Client: The target is a LysR family transcriptional regulator from Pseudomonadota, possibly just one domain: MDKLNAMKTFMRVAELGSLSAAARDLRLTQPAVSQQIAGLEQELGTQLLFRSTRAVSLTEAGSGYYQRLKAILAAVDEAEEALHGQRHRLQGNLRLHAPTGFGQRHVTPLAIAFQQRHPDLTIELLLA

The starting binder is a nanobody, numbered sequentially along its chain: QVQLVESGGGLVQAGDSLRLSCAASGRTFSLYNMGWFRQALGKEREFVAVINGDDGSTYYTDSVKGRFTISRDNAKNTVYLQMNSLKPEDTAVYYCARAIIYGEDIYASPDFADYWGQGTQVTVSS

Backbone model:
């Protein structure tokens, strides 16, 4: 499972309040969206979403996860935008602050995947 | 760059009606959940109403159910709040925002809302 894509899919479902609306927006099928979110929930060992006949809404765990992911994915997007469309590798030092449990389980795998795509970038993860 | 602009506030008497508008400029918000929130003097911002962007379902805080109606006009990229049977306790600055739906009881927390407008004052006299 591409964890970065699953995290983005989860955030989009949260923002749109609908699996089908998120699927259309991401140009995925609804089963693919559901599978990505179910896989993420399985890896985390908790539900992120309630699914009712009335709405898709965040669980308490899901709201905390969403809020932390919003900052992390915005930082990823900002780093990629620094390239300005030129053929330069990302390089330098990126410092991330996260709570110890969240950082170890969720941020560390993202940081590793991102650094593998940008090998000249150093990532410092500060856990508290 | 998205901006939300609230309008339609004013001074009214208890029992009156008022219609607020929230116009979005820039990219359309037709897919997003949109919400109204309010902040009375000396109090925290609280949820009033939310409308789902996909199916148009609406949800309200208990104190406004049956009196307030949220709606949207996607062609105008505008969200409305029709406020009937106004009470002095409805006095507040009203804000619109993009909303994230939370909880089993279905509401929107101000803590997860964004793209806040500047607000419009509603004052209800006795």
């Amino acid at each position: 499972m591409d964890k970065l894509n699953a995290m983005k899919t989860f955030m989009r479902v949260a923002e749109l309040g609908s699996l089908s609306a998120a699927a259309r927006d991401l140009r995925l099928t609804q089963p693919a969206v559901s599978q990505q979110i179910a896989g993420l929930e399985q890896e985390l060992g908790t539900q992120l979403l309630f699914r009712s006949t009335r709405a898709v809404s965040l669980t308490e765990a899901g709201s905390g996860y969403y809020q932390r992911l919003k900052a992390i994915l915005a930082a990823v997007d900002e780093a990629e935008e620094a390239l300005h469309g030129q053929r330069h590798r990302l390089q330098g030092n990126l410092r991330l602050h996260a709570p110890t449990g969240f950082g170890q389980r969720h941020v560390t795998p993202l940081a590793i995947a991102f650094q593998q795509r940008h090998p000249d970038l150093t990532i410092e993860l500060l856990l508290a | 760059q998205v901006q939300l602009v609230e309008s339609g506030g004013g001074l009214v008497q208890a029992g009156d009606s008022l219609r607020l508008s929230c116009a979005a400029s820039g990219r359309t918000f037709s897919l997003y959940n949109m919400g109204w929130f309010r902040q009375a003097l000396g109090k925290e911002r609280e949820f009033v109403a939310v409308i789902n962007g996909d199916d148009g379902s609406t949800y309200y805080t208990d104190s406004v159910k049956g009196r307030f109606t949220i709606s949207r006009d996607n062609a105008k990229n505008t969200v409305y709040l029709q406020m009937n049977s106004l009470k002095p306790e409805d006095t507040a600055v009203y804000y619109c925002a993009r909303a994230i739906i939370y909880g089993e009881d279905i509401y929107a927390s101000p803590d997860f809302a964004d793209y806040w407008g500047q607000g419009t004052q509603v004052t209800v006299s006795s």

How does it sit?

Consultant: Every structure and binding outcome here is computed, and nothing is measured. In CDR3, binder L58-facing residues I101 and G103 form backbone hydrogen bonds with the target strand containing S57 and L58, while I100 nestles among target A14, E15, L58 and Y66. Binder F112 lies against target S63 and Q67 on a helix. CDR1 reaches target R12 and L16, and CDR2 reaches S18, A21, R24 and R54.

Client: What does the first trial, D to N at position 54, do?

Consultant: It is predicted to impair binding. In CDR2, D54 hydrogen-bonds to target S18, touches A21 and forms a salt bridge with R24. The variant has no reliable placement. Asparagine is similar in shape but neutral, so the lost charge probably matters.

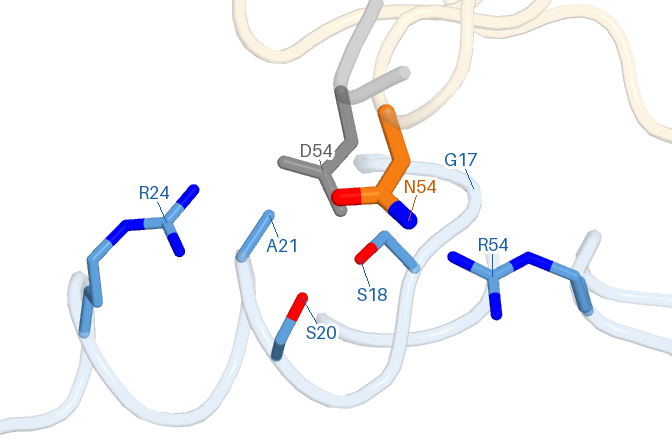
D to N at position 54 near target S18, A21 and R24, with the old side chain gray, the new one orange and target residues blue. The close-ups each come from a single predicted structure, whose polar contacts are dashed; only those that persist from model to model count as bonds in the text.

Client: And I to L at position 101?

Consultant: That is predicted to boost binding greatly, giving a new best design so far. Both residues rest against target S57 and share backbone hydrogen bonding with L58, so the contacts don't explain the gain. Leucine branches farther from the backbone and may fit more comfortably.

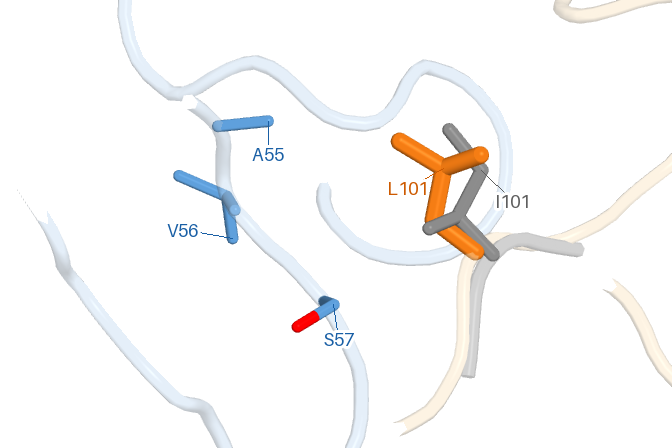
I to L at position 101, beside target A55, V56 and S57.

Client: Next, R to A at position 98 with D to Y at position 105?

Consultant: Predicted binding diminishes sharply. Binder R98 lies against target E15, near the like-charged R12, whereas alanine makes no lasting contact. Y105 reaches target R51, where D105 had no partner. The pose also changes, and neither substitution can be singled out.

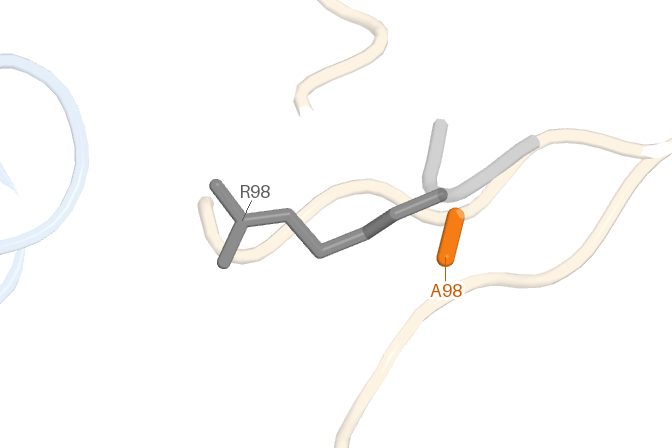
R to A at position 98, with the old binder laid onto the new pose.

Client: What about E to W at position 104 and F to T at position 112?

Consultant: Together they are predicted to impair binding severely. Binder E104 rests on target F50, and F112 on S63 and Q67. The variant cannot be placed confidently, and either the added bulk or the lost ring could be responsible.

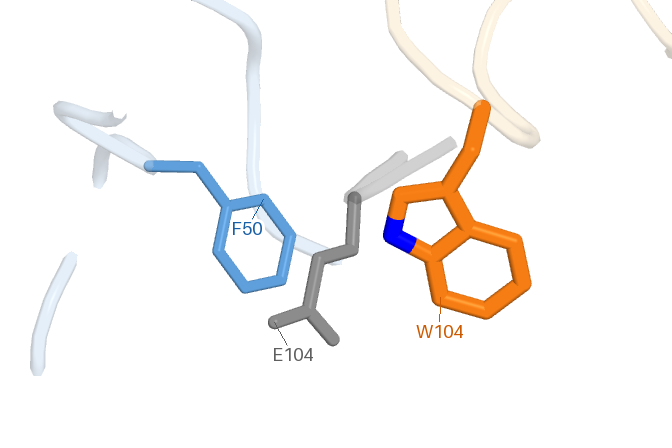
E to W at position 104 near target F50, overlaid on the earlier pose.

Client: N to D at position 33, with D to S at position 111?

Consultant: This pair is predicted to diminish binding greatly, leaving no dependable pose. Binder N33 grazes target E15, L16 and G17, and D111 grazes Q67. A new negative charge near E15 may be repelled.

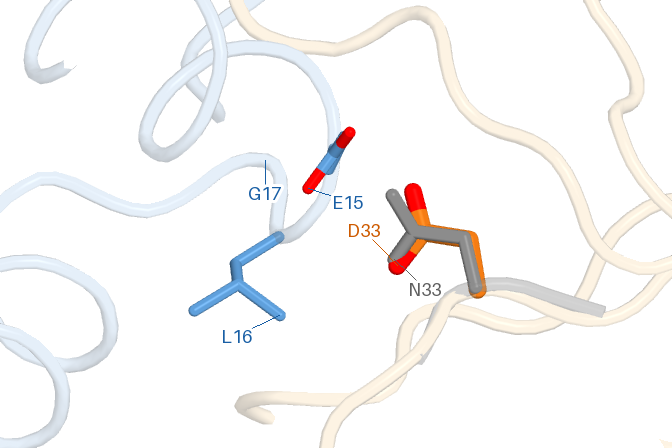
N to D at position 33 near target E15, L16 and G17, overlaid on the earlier pose.

Client: And D to S at position 111 alone?

Consultant: Predicted binding is essentially unchanged, although the serine's backbone hydrogen-bonds to target Q67. The substitution is not kept, but its neutrality points to D33 as the previous trial's problem.

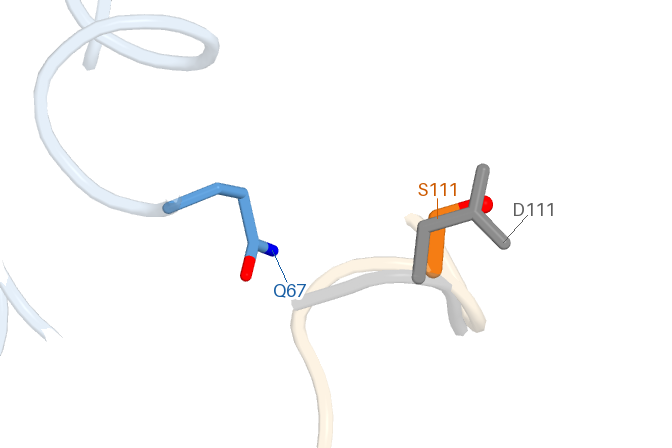
D to S at position 111, beside target Q67.

Client: What if D to N at position 105 accompanies D to S at position 111?

Consultant: That is predicted to improve binding, and both carry forward. S111 again bonds to target Q67, and N105 brushes R54. Since serine alone is neutral, N105 or the combination seems responsible, though so faint a contact explains little.

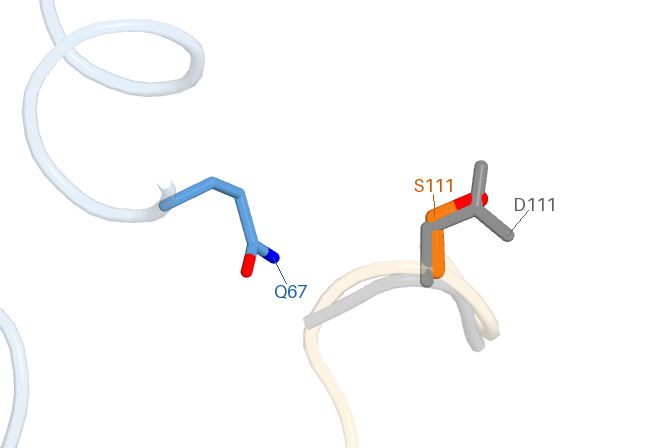
D to S at position 111, with target Q67.

Client: Y to H at position 102, plus G to S at position 103?

Consultant: These are predicted to impair binding heavily. Binder Y102 covers target L58, E60 and S63, while the G103 backbone bonds to S57 and L58. The variant finds no convincing pose. A side chain at 103 may crowd the strand, but histidine could also contribute.

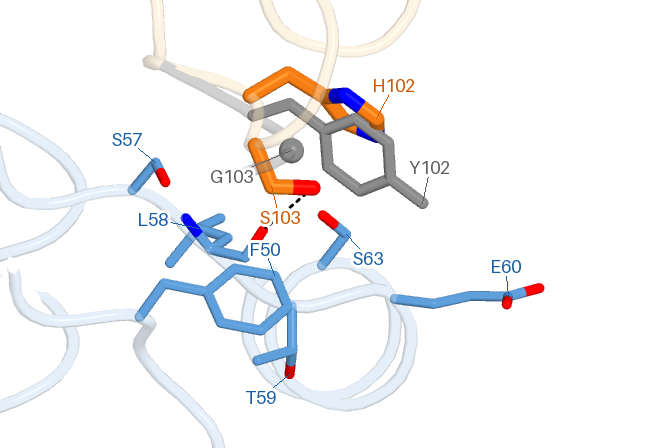
Y to H at position 102 and G to S at position 103, near target S57, L58, E60 and S63.

Client: How about Y to E at position 107 and F to N at position 112?

Consultant: They are predicted to boost binding, and both join the best design so far. Neither residue at 107 holds a target contact. Where F112 lay against target S63 and Q67, N112 hydrogen-bonds to S63 and rests on Y66. Binder R98 also gains a salt bridge with target E15, and binder Y102 meets T59. An amide may suit this polar helix face, though its effect isn't isolated.

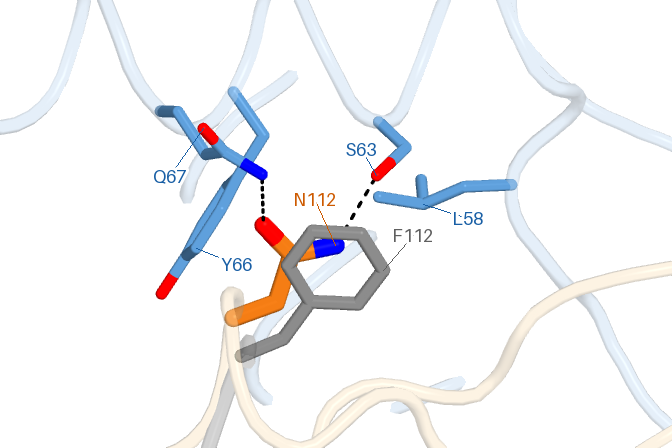
F to N at position 112, among target L58, S63, Y66 and Q67.

Client: Then N to R at position 112?

Consultant: It is predicted to diminish binding substantially. Arginine keeps the hydrogen bond to target S63 but leaves Y66, and binder I100 loses target A14. The long, charged side chain may disturb the neighboring fit.

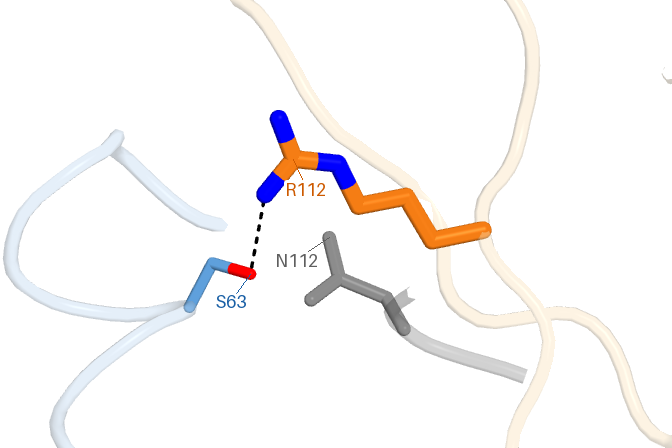
N to R at position 112 near target S63, with the old binder laid onto the new pose.

Client: S to T at position 111, with A to R at position 113?

Consultant: Predicted binding is greatly impaired. Position 111 trades its hydrogen bond with target Q67 for one from its backbone to K70, while 113 stays unengaged. CDR2 gains contacts with target S20 and A55, but binder R98 loses E15 and Y102 loses T59, suggesting a costly shift.

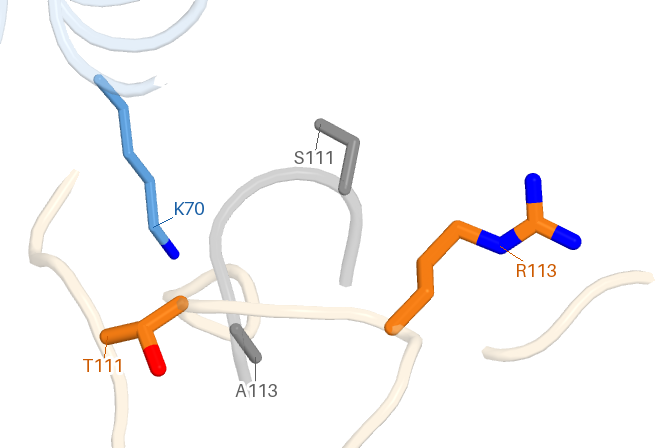
S to T at position 111 and A to R at position 113 near target K70, with the old binder laid onto the new pose.

Client: R to H at position 98, with E to L at position 104?

Consultant: The pair is predicted to impair binding. H98 hydrogen-bonds to the backbone of target E15, but the salt bridge goes. L104 still meets target F50. Binder Y32 also loses E15, and N52 its bond to target G17. The missing charge is a plausible, unproven cause.

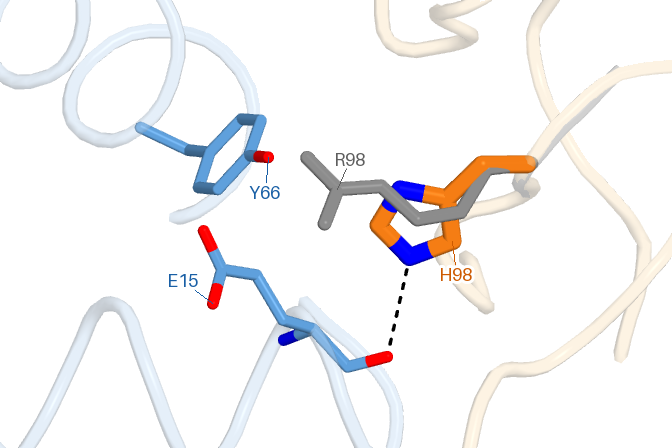
R to H at position 98, near target E15 and Y66.

Client: Y to R at position 32 and I to W at position 100?

Consultant: They are predicted to diminish binding markedly. Binder Y32 hydrogen-bonds to target R12 and lies against E15 and L16. Arginine instead pairs with E15 but brings positive charge near R12. W100 keeps isoleucine's partners, while binder Y102 loses T59 and N112 loses Y66. Repulsion, bulk or both may be at work.

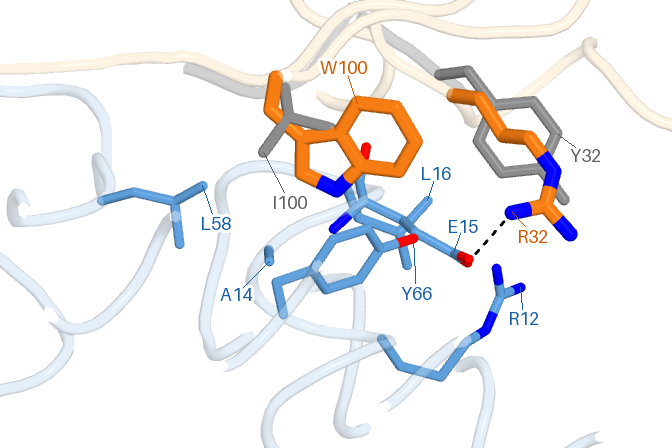
Y to R at position 32 and I to W at position 100, near target R12, E15, L58 and Y66.

Client: G to P at position 103, with N to G at position 112?

Consultant: This trial is predicted to impair binding drastically, with no trustworthy pose. Proline lacks the backbone NH that glycine can offer the target strand at S57 and L58. Glycine at 112 also removes the amide serving target S63 and Y66, so either could hurt.

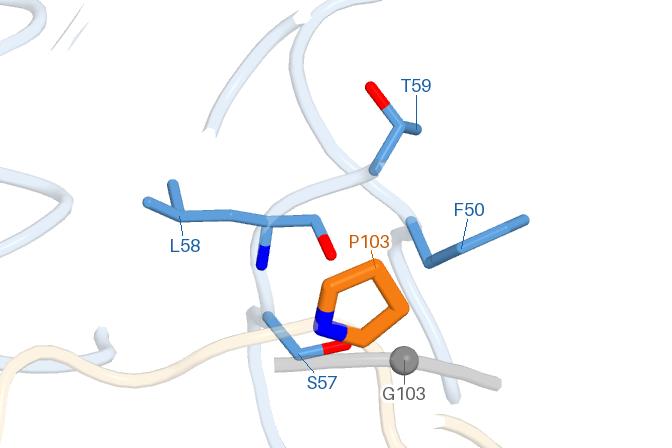
G to P at position 103 near target S57 and L58, overlaid on the earlier pose.

Client: And E to A at position 104, with N to G at position 112?

Consultant: Predicted binding diminishes greatly. A104 still touches target F50, but G112 loses the S63 bond and only skims Y66 and Q67. Binder Y32 loses target R12 and E15, and N52 loses G17, so the disturbance appears to spread across the interface.

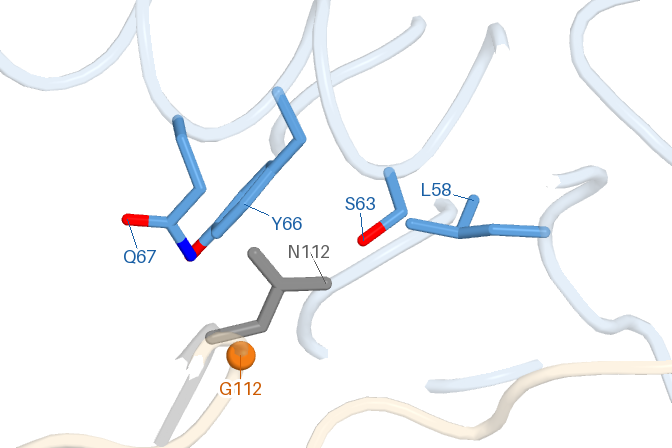
N to G at position 112, among target L58, S63, Y66 and Q67.

Client: N to L at position 52, with S to V at position 111?

Consultant: These are predicted to impair binding strongly. Both replace polar side chains with hydrophobic ones, removing hydrogen bonds from N52 to the target G17 backbone and from S111 to Q67. L52 merely brushes target A55. New polar contacts with target R54 and Y66 apparently cannot compensate, and packing against A14, E15 and A21 is partly lost.

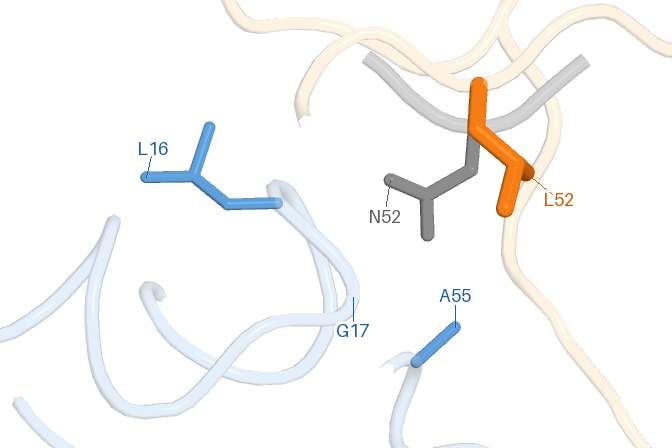
N to L at position 52, near target L16, G17 and A55.

Client: What about N to S at position 112?

Consultant: It is predicted to diminish binding. Serine hydrogen-bonds to target S63 and Q67 but no longer rests on Y66. Arginine and glycine give up that packing too, suggesting that it matters.

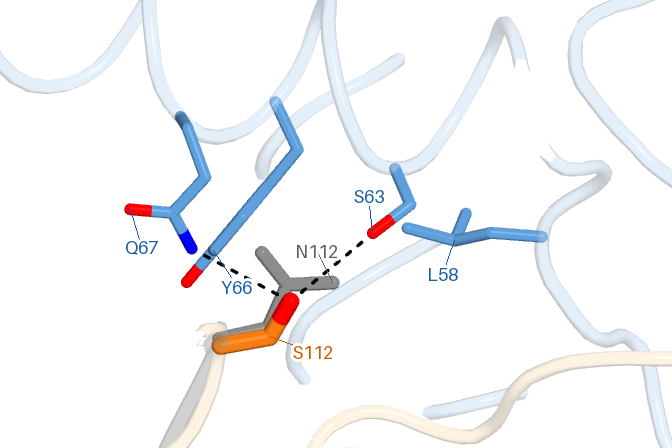
N to S at position 112, beside target S63, Y66 and Q67.

Client: Y to V at position 59, with L to R at position 101?

Consultant: They are predicted to impair binding greatly, and the pose becomes uncertain. Binder Y59 only grazes target A55, whereas L101 sits against S57 and bonds to the L58 backbone. Arginine at that central spot is the likelier cause, though it isn't tested alone.

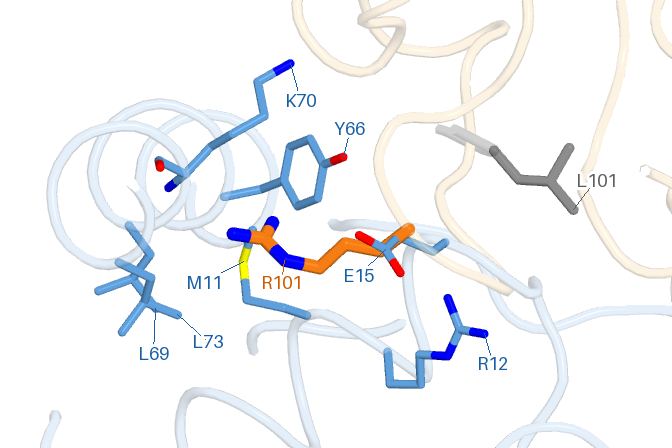
L to R at position 101, overlaid on the earlier pose, with target R12, E15, Y66 and K70.

Client: Which design is best overall?

Consultant: The one carrying I to L at position 101, D to N at 105, Y to E at 107, D to S at 111 and F to N at 112. It has a confidently modelled interface and is predicted to bind far better than the start: QVQLVESGGGLVQAGDSLRLSCAASGRTFSLYNMGWFRQALGKEREFVAVINGDDGSTYYTDSVKGRFTISRDNAKNTVYLQMNSLKPEDTAVYYCARAILYGENIEASPSNADYWGQGTQVTVSS

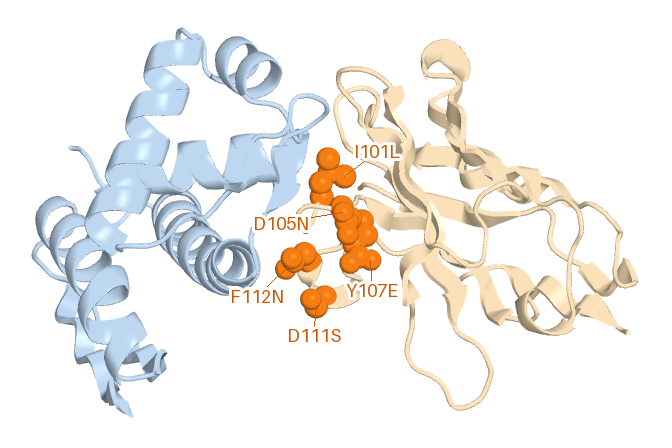
The final complex, with the target pale blue, the binder pale orange and side chains differing from the start as orange spheres.

Client: So what does this target want?

Consultant: The predictions favor a CDR3 that bonds through its backbone to the target's S57 and L58 strand, with leucine at binder position 101 and glycine at 103, flanked by I100 and Y102. At 112 they favor asparagine, which both bonds to target S63 and rests on Y66. Around this core, they favor complementary charges: binder D54 with target R24, R98 with E15, and D114 with K70, although D114 is never varied. Binder Y32, N52 and S111 supply hydrogen bonds to target R12, G17 and Q67.

They disfavor neutralizing position 54, placing an acid at 33, and using arginine or serine at 112. On evidence from paired substitutions only, they also discourage replacing G103 or R98, enlarging 100 or 101, and making 52 or 111 hydrophobic.